# Antibody Variants Against a Sporosarcina I9 Family Protein

A surface that mixes aliphatic side chains with carboxylates and amides poses a chemical problem: a binder must cover the nonpolar groups without leaving the polar ones stripped of water and unpaired. Such a site, on a protease inhibitor I9 family protein from Sporosarcina, was the target of this ranked series of antibody Fv variants. Nothing was measured; all structures and outcomes were computed predictions.

Target sequence: MKPRITIGSEVDIHTLEFVQVIIEFSTPPAHILMRTSQNISVEEGNERVQKSYEDFQKELSILLKEEGYSYTILHRYTASLNGVAMELQGIAIQQLLSSQVIQGIYPNREMRIPEKPLM

Starting design: VH: EVQLVESGAEVKKPGSSVKVSCKASGDTSSLGELSWVRQAPGQGLEWMGGIYAKLGTTNYAQKFQGRVTITADESTSTAYMELSSLRSEDTAVYYCARKLKYSPDYGGAPGSLGVWGQGTTVTVSS VL: QSALTQPASVSGSLGQSVTISCTGSSSDVGGYLFVSWYQQHPGKAPNLMIYDTNRASGVSNRFSGSKSGNTASLTISGLQAEDEADYYCSSYGNFLSWVFGGGTKLTVL

Computed backbone of the complex, before any changes:
């Protein structure tokens, strides 16, 4: 049984509209890794962070692209949070609940995505 | 077009285990998101568990937690369901079924089991 | 996980219409009101008939799906003898999780 992914209460996983979310990875940022784990160099921390992103991209291909869903990674975070800002249909977020990389999914409150894809 | 073909009928004694296979075939042999659903004689459909084959992620119904194991081998396009500690009430037909991929033509309803195996009859008797 | 409630049986005469209901409770991560309908004849695997409110490929237009609130409905018009079967609703939950209704036996009189 895998740990459950935290979903913010405002995230609508049943809408056909495109929504913007913040995806938090289970791997923390490098500076947190260095603080909480002995013998982790800056280089090792950065390598773990990069690996988490590569694993995430592999999961997106499998869970979303191959299943017919569209998505856009809008921004990558590596400092205060290890994760991404991402745009996808709300119903596609249900697919991400099978992820082994994601720890949390939260609304991106500063933006709403039009019902139709942007050009 | 995907087809799911299950292994043959089994007769088992109480306390033993059974392992049912489900092989995908057709133009694409991806297992995708696959579920196991059973049906006891005269009873309804009962979801047992599922697997997202390429990731190996599994989830089991609470009733079967600890007795059921679902695995997949993408190289052979085959999934397996093993049920241990068999009892007479485990006598049922066991189906594998695959979730449809999202398509605009399906109205955005990603929760449908569109492809079913033919079913495997498992009989548990002393 | 929410349970899905169906009547145990319904009946109708040849050529008439029947409606089978499927009522769910609320969901803890939002609704899963995308309900699918399956037909099952004795000795055979279930067959997908309706996904949400759309017919699956090859399904007669005598079959239609609708929804309102927490209730999905399957309506079969112009009843024929071969419509006599068991009908199940289902929905998709979180984490590879499926819920089936208890099933409805349709008898064609």
């Amino acid at each position: 049984m895998k740990p459950r992914i935290t979903i913010g209460s405002e995230v609508d996983i049943h809408t056909l509209e495109f929504v913007q979310v913040i995806i938090e990875f289970s791997t923390p940022p490098a500076h947190i890794l260095m603080r909480t784990s002995q013998n982790i160099s800056v280089e090792e921390g950065n390598e773990r962070v990069q690996k988490s992103y590569e694993d995430f991209q592999k999961e997106l291909s499998i869970l979303l692209k191959e299943e017919g869903y569209s998505y856009t990674i809008l921004h990558r975070y590596t400092a205060s949070l290890n994760g991404v800002a991402m745009e996808l249909q709300g119903i596609a977020i249900q697919q991400l609940l099978s992820s082994q990389v994601i720890q949390g999914i939260y609304p991106n409150r500063e933006m709403r995505i039009p019902e139709k894809p942007l050009m | 077009e995907v087809q799911l073909v299950e292994s043959g009928a089994e007769v088992k004694k109480p306390g033993s285990s059974v392992k049912v296979s489900c092989k995908a075939s057709g133009d694409t042999s991806s297992l995708g998101e696959l579920s196991w659903v059973r049906q006891a004689p005269g009873q309804g459909l009962e979801w047992m568990g599922g697997i997202y084959a390429k990731l190996g992620t599994t989830n089991y119904a609470q009733k079967f937690q600890g007795r059921v194991t679902i695995t997949a081998d993408e190289s052979t396009s085959t999934a397996y369901m093993e049920l241990s500690s068999l009892r007479s009430e485990d006598t049922a037909v066991y189906y594998c079924a695959r979730k449809l991929k999202y398509s605009p033509d399906y109205g955005g309803a990603p929760g449908s089991l569109g492809v079913w195996g033919q079913g495997t009859t498992v009989t548990v008797s002393s | 996980q929410s349970a899905l409630t169906q009547p145990a049986s319904v009946s109708g005469s040849l050529g008439q219409s029947v409606t089978i209901s499927c009522t769910g409770s609320s969901s803890d991560v939002g609704g899963y009101l995308f309900v699918s309908w399956y037909q099952q004849h004795p000795g055979k695997a279930p067959n997908l008939m309706i996904y949400d409110t759309n017919r699956a490929s090859g399904v007669s237009n005598r079959f239609s799906g609708s929804k309102s609130g927490n209730t999905a409905s399957l309506t079969i018009s112009g009843l024929q003898a071969e419509d006599e079967a068991d009908y199940y609703c289902s929905s998709y939950g979180n984490f590879l999780s499926w819920v089936f209704g208890g099933g409805t036996k349709l008898t064609v009189l």

Residues were numbered sequentially along each chain. Each candidate was made from, and compared with, the working design, meaning the best variant up to that point.

## CDR-H2 and accompanying loop positions

When heavy-chain Y52N/Y102E was introduced, the predicted verdict for binding was impairment. The substitutions replaced aromatic rings in CDR-H2 and CDR-H3 with an amide and a carboxylate. Neither this candidate nor the starting design could be placed reliably on the target, so contacts offered no explanation, and the starting design was retained.

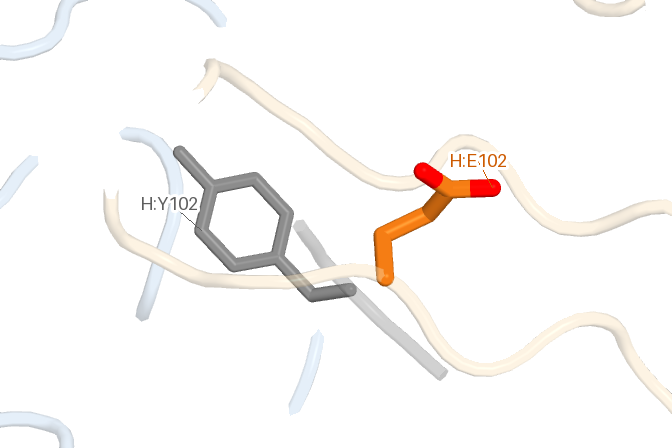
Heavy-chain Y102E is shown with the old binder overlaid on the new pose, the old side chain gray and the new orange; target residues, otherwise blue, are too distant to appear. Here and below, any dashes link polar atoms that lie close in one sampled model; some don't hold up in repeat predictions, and the text doesn't count them.

Under heavy-chain Y52F, the modelled interface became far stronger. A defined pose emerged, with F52 against target I62, L63 and E67. Removing only the hydroxyl probably let the ring settle on this helical patch without burying a polar group. This candidate became the working design.

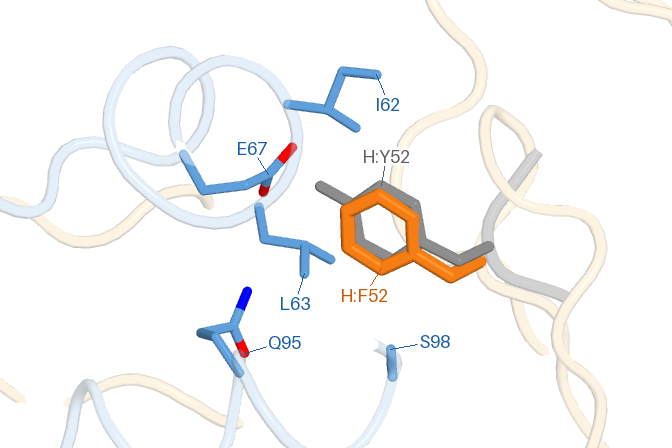
Heavy-chain Y52F is shown with target I62, L63, E67, Q95 and S98.

Following heavy-chain L55T and light-chain F95L, the antibody was predicted to bind far more weakly. Heavy-chain L55 had rested against target I62, L63 and S98, its backbone hydrogen-bonded to Q100, whereas threonine only grazed L63 and S98. In CDR-L3, leucine kept the phenylalanine's contact with target S98 but lost K2 and L97. Reduced nonpolar coverage was a plausible cause, though the substitutions were not tested apart. Neither was kept.

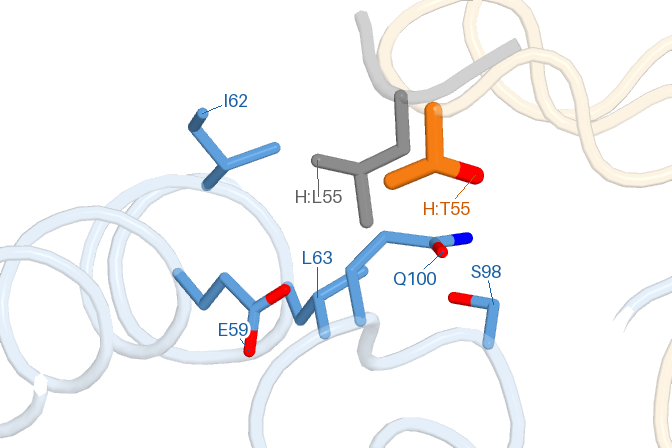
Heavy-chain L55T is shown with target E59, I62, L63, S98 and Q100.

Heavy-chain T57M/Y102S with light-chain Y92F was evaluated next, and was expected to bind about as tightly as the working design. The pose differed. Heavy-chain M57 lay against target Q100, where threonine had hydrogen-bonded to the S98 backbone. Heavy-chain S102 exchanged the tyrosine's broad packing and bond to target Q89 for hydrogen bonds to E67 and Q95, while light-chain position 92 remained marginal. The new contacts may have offset the losses, and the working design stood.

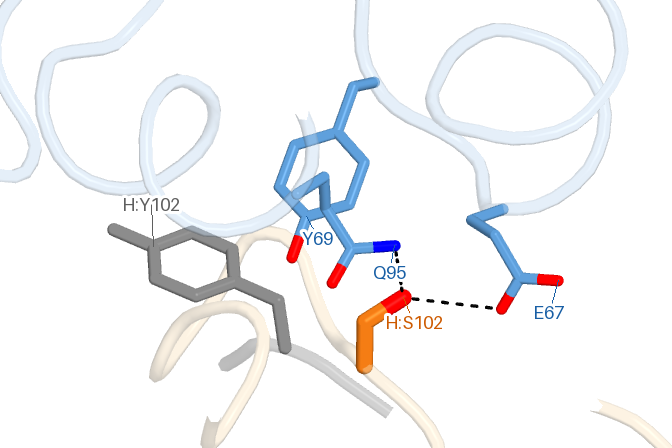
Heavy-chain Y102S is shown with target E67, Y69 and Q95, the old binder overlaid on the new pose.

For the candidate with heavy-chain K54R and light-chain Y92L, predicted binding deteriorated. Arginine preserved the lysine's salt bridge to target E66 and contact with I62, and leucine, like tyrosine, only brushed target Q94. The cost may have been indirect, since packing was lost between heavy-chain Y102 and target Q89 and between light-chain F34 and target I91. The candidate was dropped.

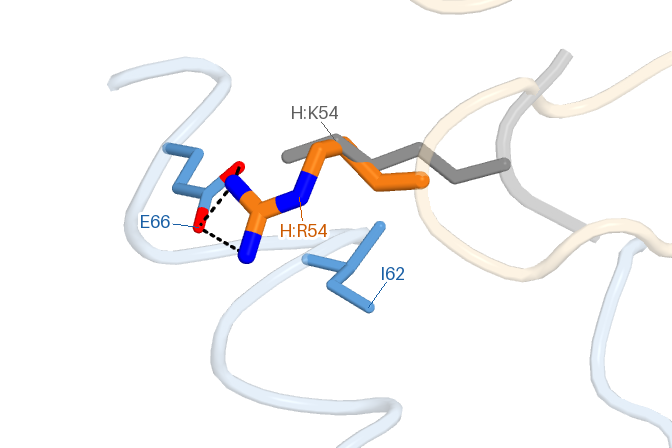
Heavy-chain K54R is shown with target I62 and E66.

## CDR-H3 and the surrounding loops

The computed effect of heavy-chain T57S/K99R on binding was unfavorable. Serine hydrogen-bonded to target Q100 instead of the S98 backbone, and arginine bonded to S98, whereas lysine had skimmed Y69 and Q95. The pose shifted, separating heavy-chain F52 from target E67 and heavy-chain Y102 from target Q89. New packing elsewhere apparently did not compensate, and neither substitution was retained.

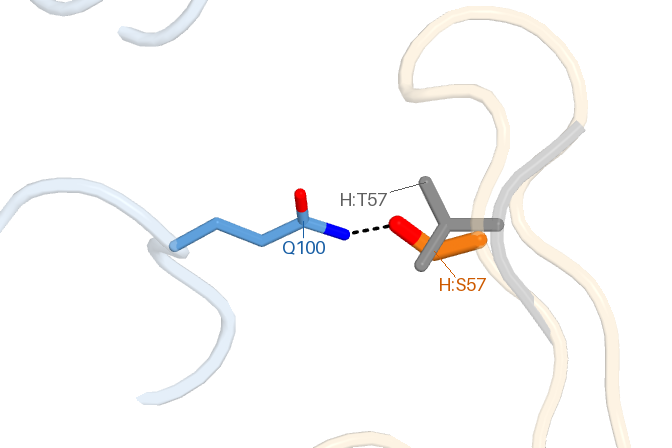
Heavy-chain T57S is shown with target Q100, the old binder overlaid on the new pose.

When heavy-chain E33D/P110E and light-chain F95Q were introduced, the prediction was impaired binding. Heavy-chain D33, in CDR-H1, lost a faint contact with target Q95, while heavy-chain E110 still met target I91. The light-chain glutamine traded aromatic packing for a hydrogen bond to the target I5 backbone. In the shifted pose, heavy-chain K101 lost its bond to target E66 and packing against E67, which may have contributed. The working design was unchanged.

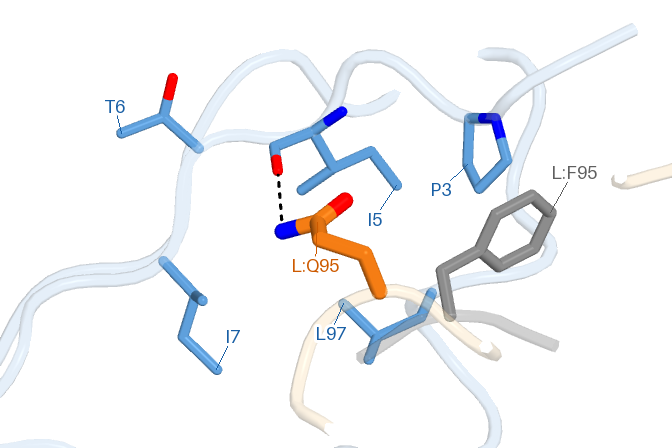
Light-chain F95Q is shown with target P3, I5, T6, I7 and L97, the old binder overlaid on the new pose.

Under heavy-chain K101I, the modelled interface became far weaker. Lysine had lain along target E66 and E67 and hydrogen-bonded to the E66 backbone; with isoleucine, no reliable pose remained. This single substitution suggested that the acidic patch needed a long, positively charged hydrogen-bond donor, which a branched hydrocarbon could not replace. Lysine was kept.

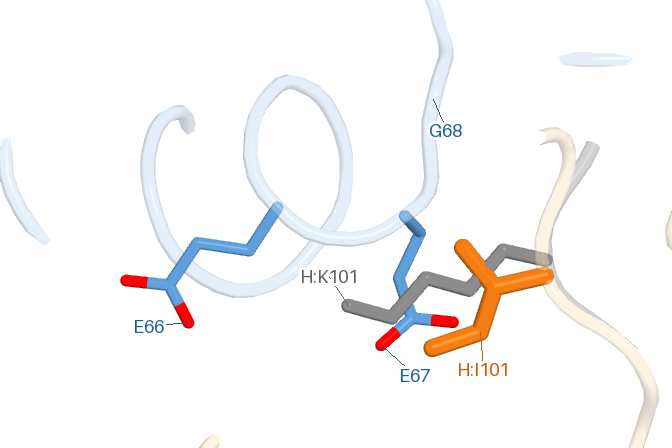
Heavy-chain K101I is shown with target E66, E67 and G68, the variant overlaid on the earlier pose.

Following heavy-chain K54D/P104D/G108L, the antibody was expected to bind far more weakly. It could no longer be placed with confidence. Previously, heavy-chain K54 had paired with target E66, P104 had made no stable contact, and G108 had grazed target L16 and I91. Repulsion between the new D54 and target E66 was plausible, but so was distortion of CDR-H3. All three substitutions were discarded.

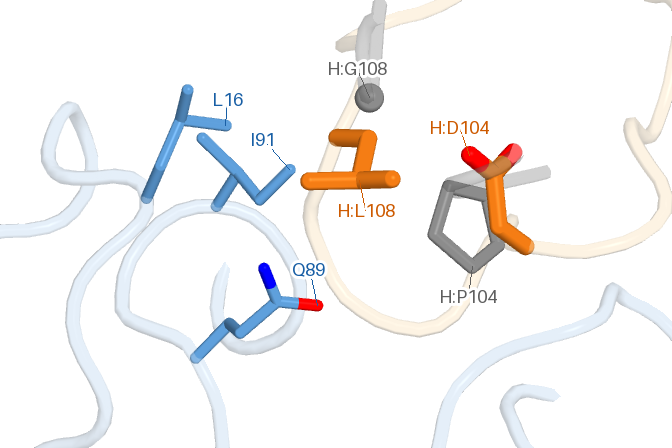
Heavy-chain P104D/G108L is shown with target L16, Q89 and I91, the variant overlaid on the earlier pose.

## CDR-H3 and the light-chain loops

Heavy-chain G111F with light-chain F95N was evaluated next, and was predicted to bind more tightly than the working design. Where glycine had made no stable contact, heavy-chain F111 packed against the helical target residues I91 and Q94. Light-chain N95 kept only a slight touch on target L97, but neighboring light-chain N94 now packed there. The added ring may have outweighed the one removed, although neither substitution was isolated. Both entered the working design.

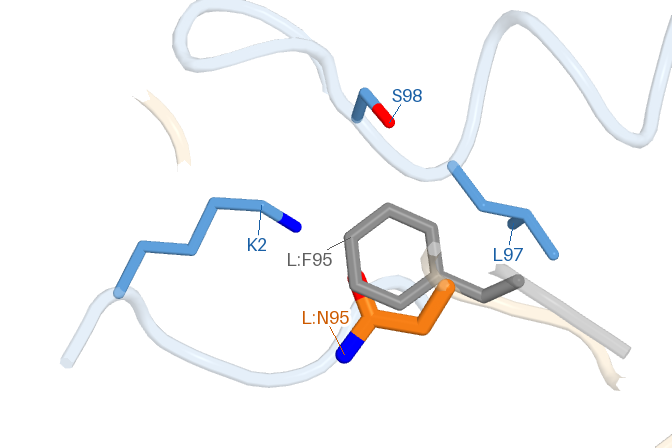
Light-chain F95N is shown with target K2, L97 and S98.

The computed effect of heavy-chain P110A on binding was essentially null. Proline had only brushed target Y69 and I91, and alanine still brushed Y69, so there was probably little to lose. Proline stayed.

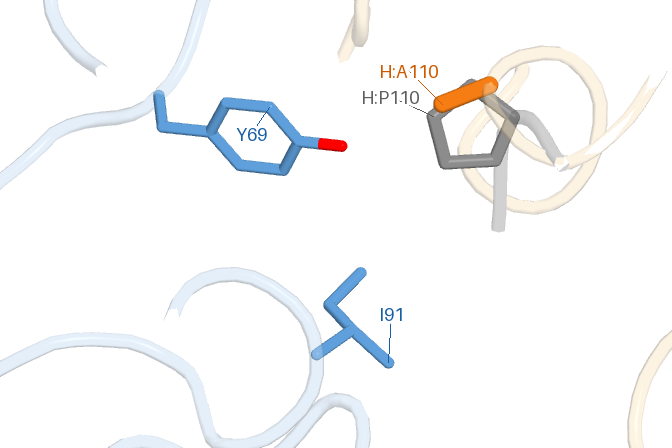
Heavy-chain P110A is shown with target Y69 and I91.

For the heavy-chain K101N/F111Q candidate, predicted binding deteriorated sharply. The shorter asparagine lost the bond to the target E66 backbone, and glutamine gave up the ring's packing, merely skimming target Q94 and L97. The pose shifted, and heavy-chain K99 lost its hydrogen bond to target Q95. Given the earlier K101I result, losing lysine might alone have sufficed, leaving the share of F111Q uncertain. Neither was carried forward.

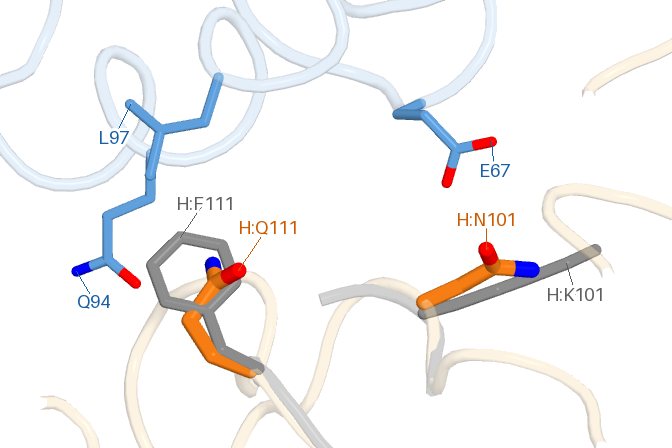
Heavy-chain K101N/F111Q is shown with target E67, Q94 and L97, the old binder overlaid on the new pose.

When heavy-chain G107P/A109S and light-chain L33Y were introduced, the predicted verdict for binding was improvement. Proline packed against target L16, a loop residue that glycine had only grazed, and may also have stiffened CDR-H3. Serine lost the alanine's contact with target I91, while the CDR-L1 tyrosine rested on target H14 as leucine had. Elsewhere, light-chain F34 reached target L16, and heavy-chain E33 bonded to target Q95 but approached the like-charged E67. The gains apparently outweighed losses that included heavy-chain F111 packing against target Q94. All three substitutions joined the working design.

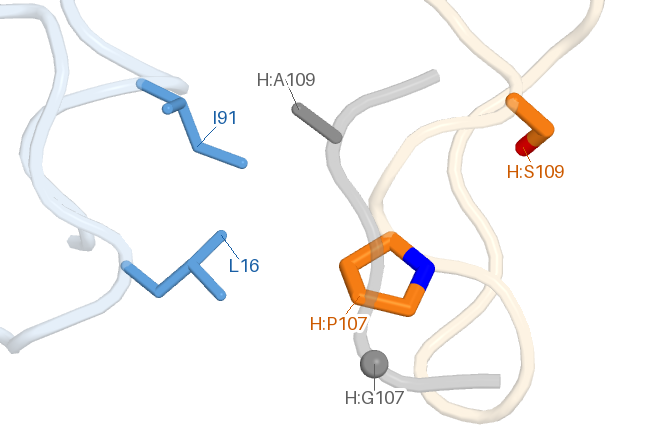
Heavy-chain G107P/A109S is shown with target L16 and I91.

Under light-chain F34Y, the modelled interface became neither clearly stronger nor weaker. Tyrosine hydrogen-bonded to the target H14 backbone and met I91, replacing the phenylalanine's packing against L16. The exchange appeared roughly even, and phenylalanine was retained.

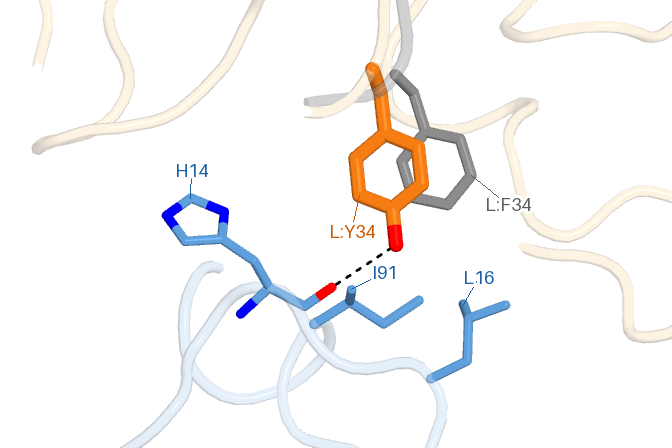
Light-chain F34Y is shown with target H14, L16 and I91.

## The interface as a whole

The best design carried heavy-chain Y52F/G107P/A109S/G111F and light-chain L33Y/F95N. It ranked far above the start and had a confidently predicted interface.

Final design: VH: EVQLVESGAEVKKPGSSVKVSCKASGDTSSLGELSWVRQAPGQGLEWMGGIFAKLGTTNYAQKFQGRVTITADESTSTAYMELSSLRSEDTAVYYCARKLKYSPDYPGSPFSLGVWGQGTTVTVSS VL: QSALTQPASVSGSLGQSVTISCTGSSSDVGGYYFVSWYQQHPGKAPNLMIYDTNRASGVSNRFSGSKSGNTASLTISGLQAEDEADYYCSSYGNNLSWVFGGGTKLTVL

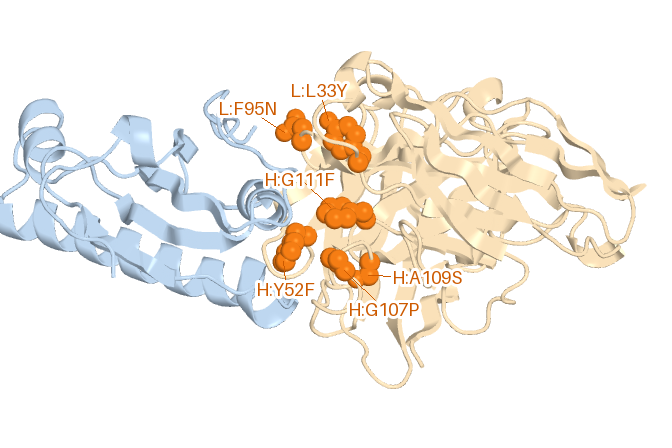
The final complex is shown with the target pale blue, the binder pale orange and side chains that differ from the start as orange spheres.

The predictions favored nonpolar cover for target I62 and L63, supplied by heavy-chain F52 and L55, alongside lysines at heavy-chain 54 and 101 for the acidic E66/E67 patch. Support was clearest for F52 and K101, each isolated by a single substitution. Heavy-chain T57, K99 and Y102 added hydrogen bonds to target S98, Q95 and Q89, respectively. Grouped substitutions also favored an aromatic ring at heavy-chain 111 against target I91, proline at heavy-chain 107 against target L16, and tyrosine at light-chain 33 against target H14. In the heavy chain, the predictions argued against a hydroxyl on the ring at 52 and loss of the lysine at 101 and, less directly, against an acid at 54 or polar replacements at 55 and 111.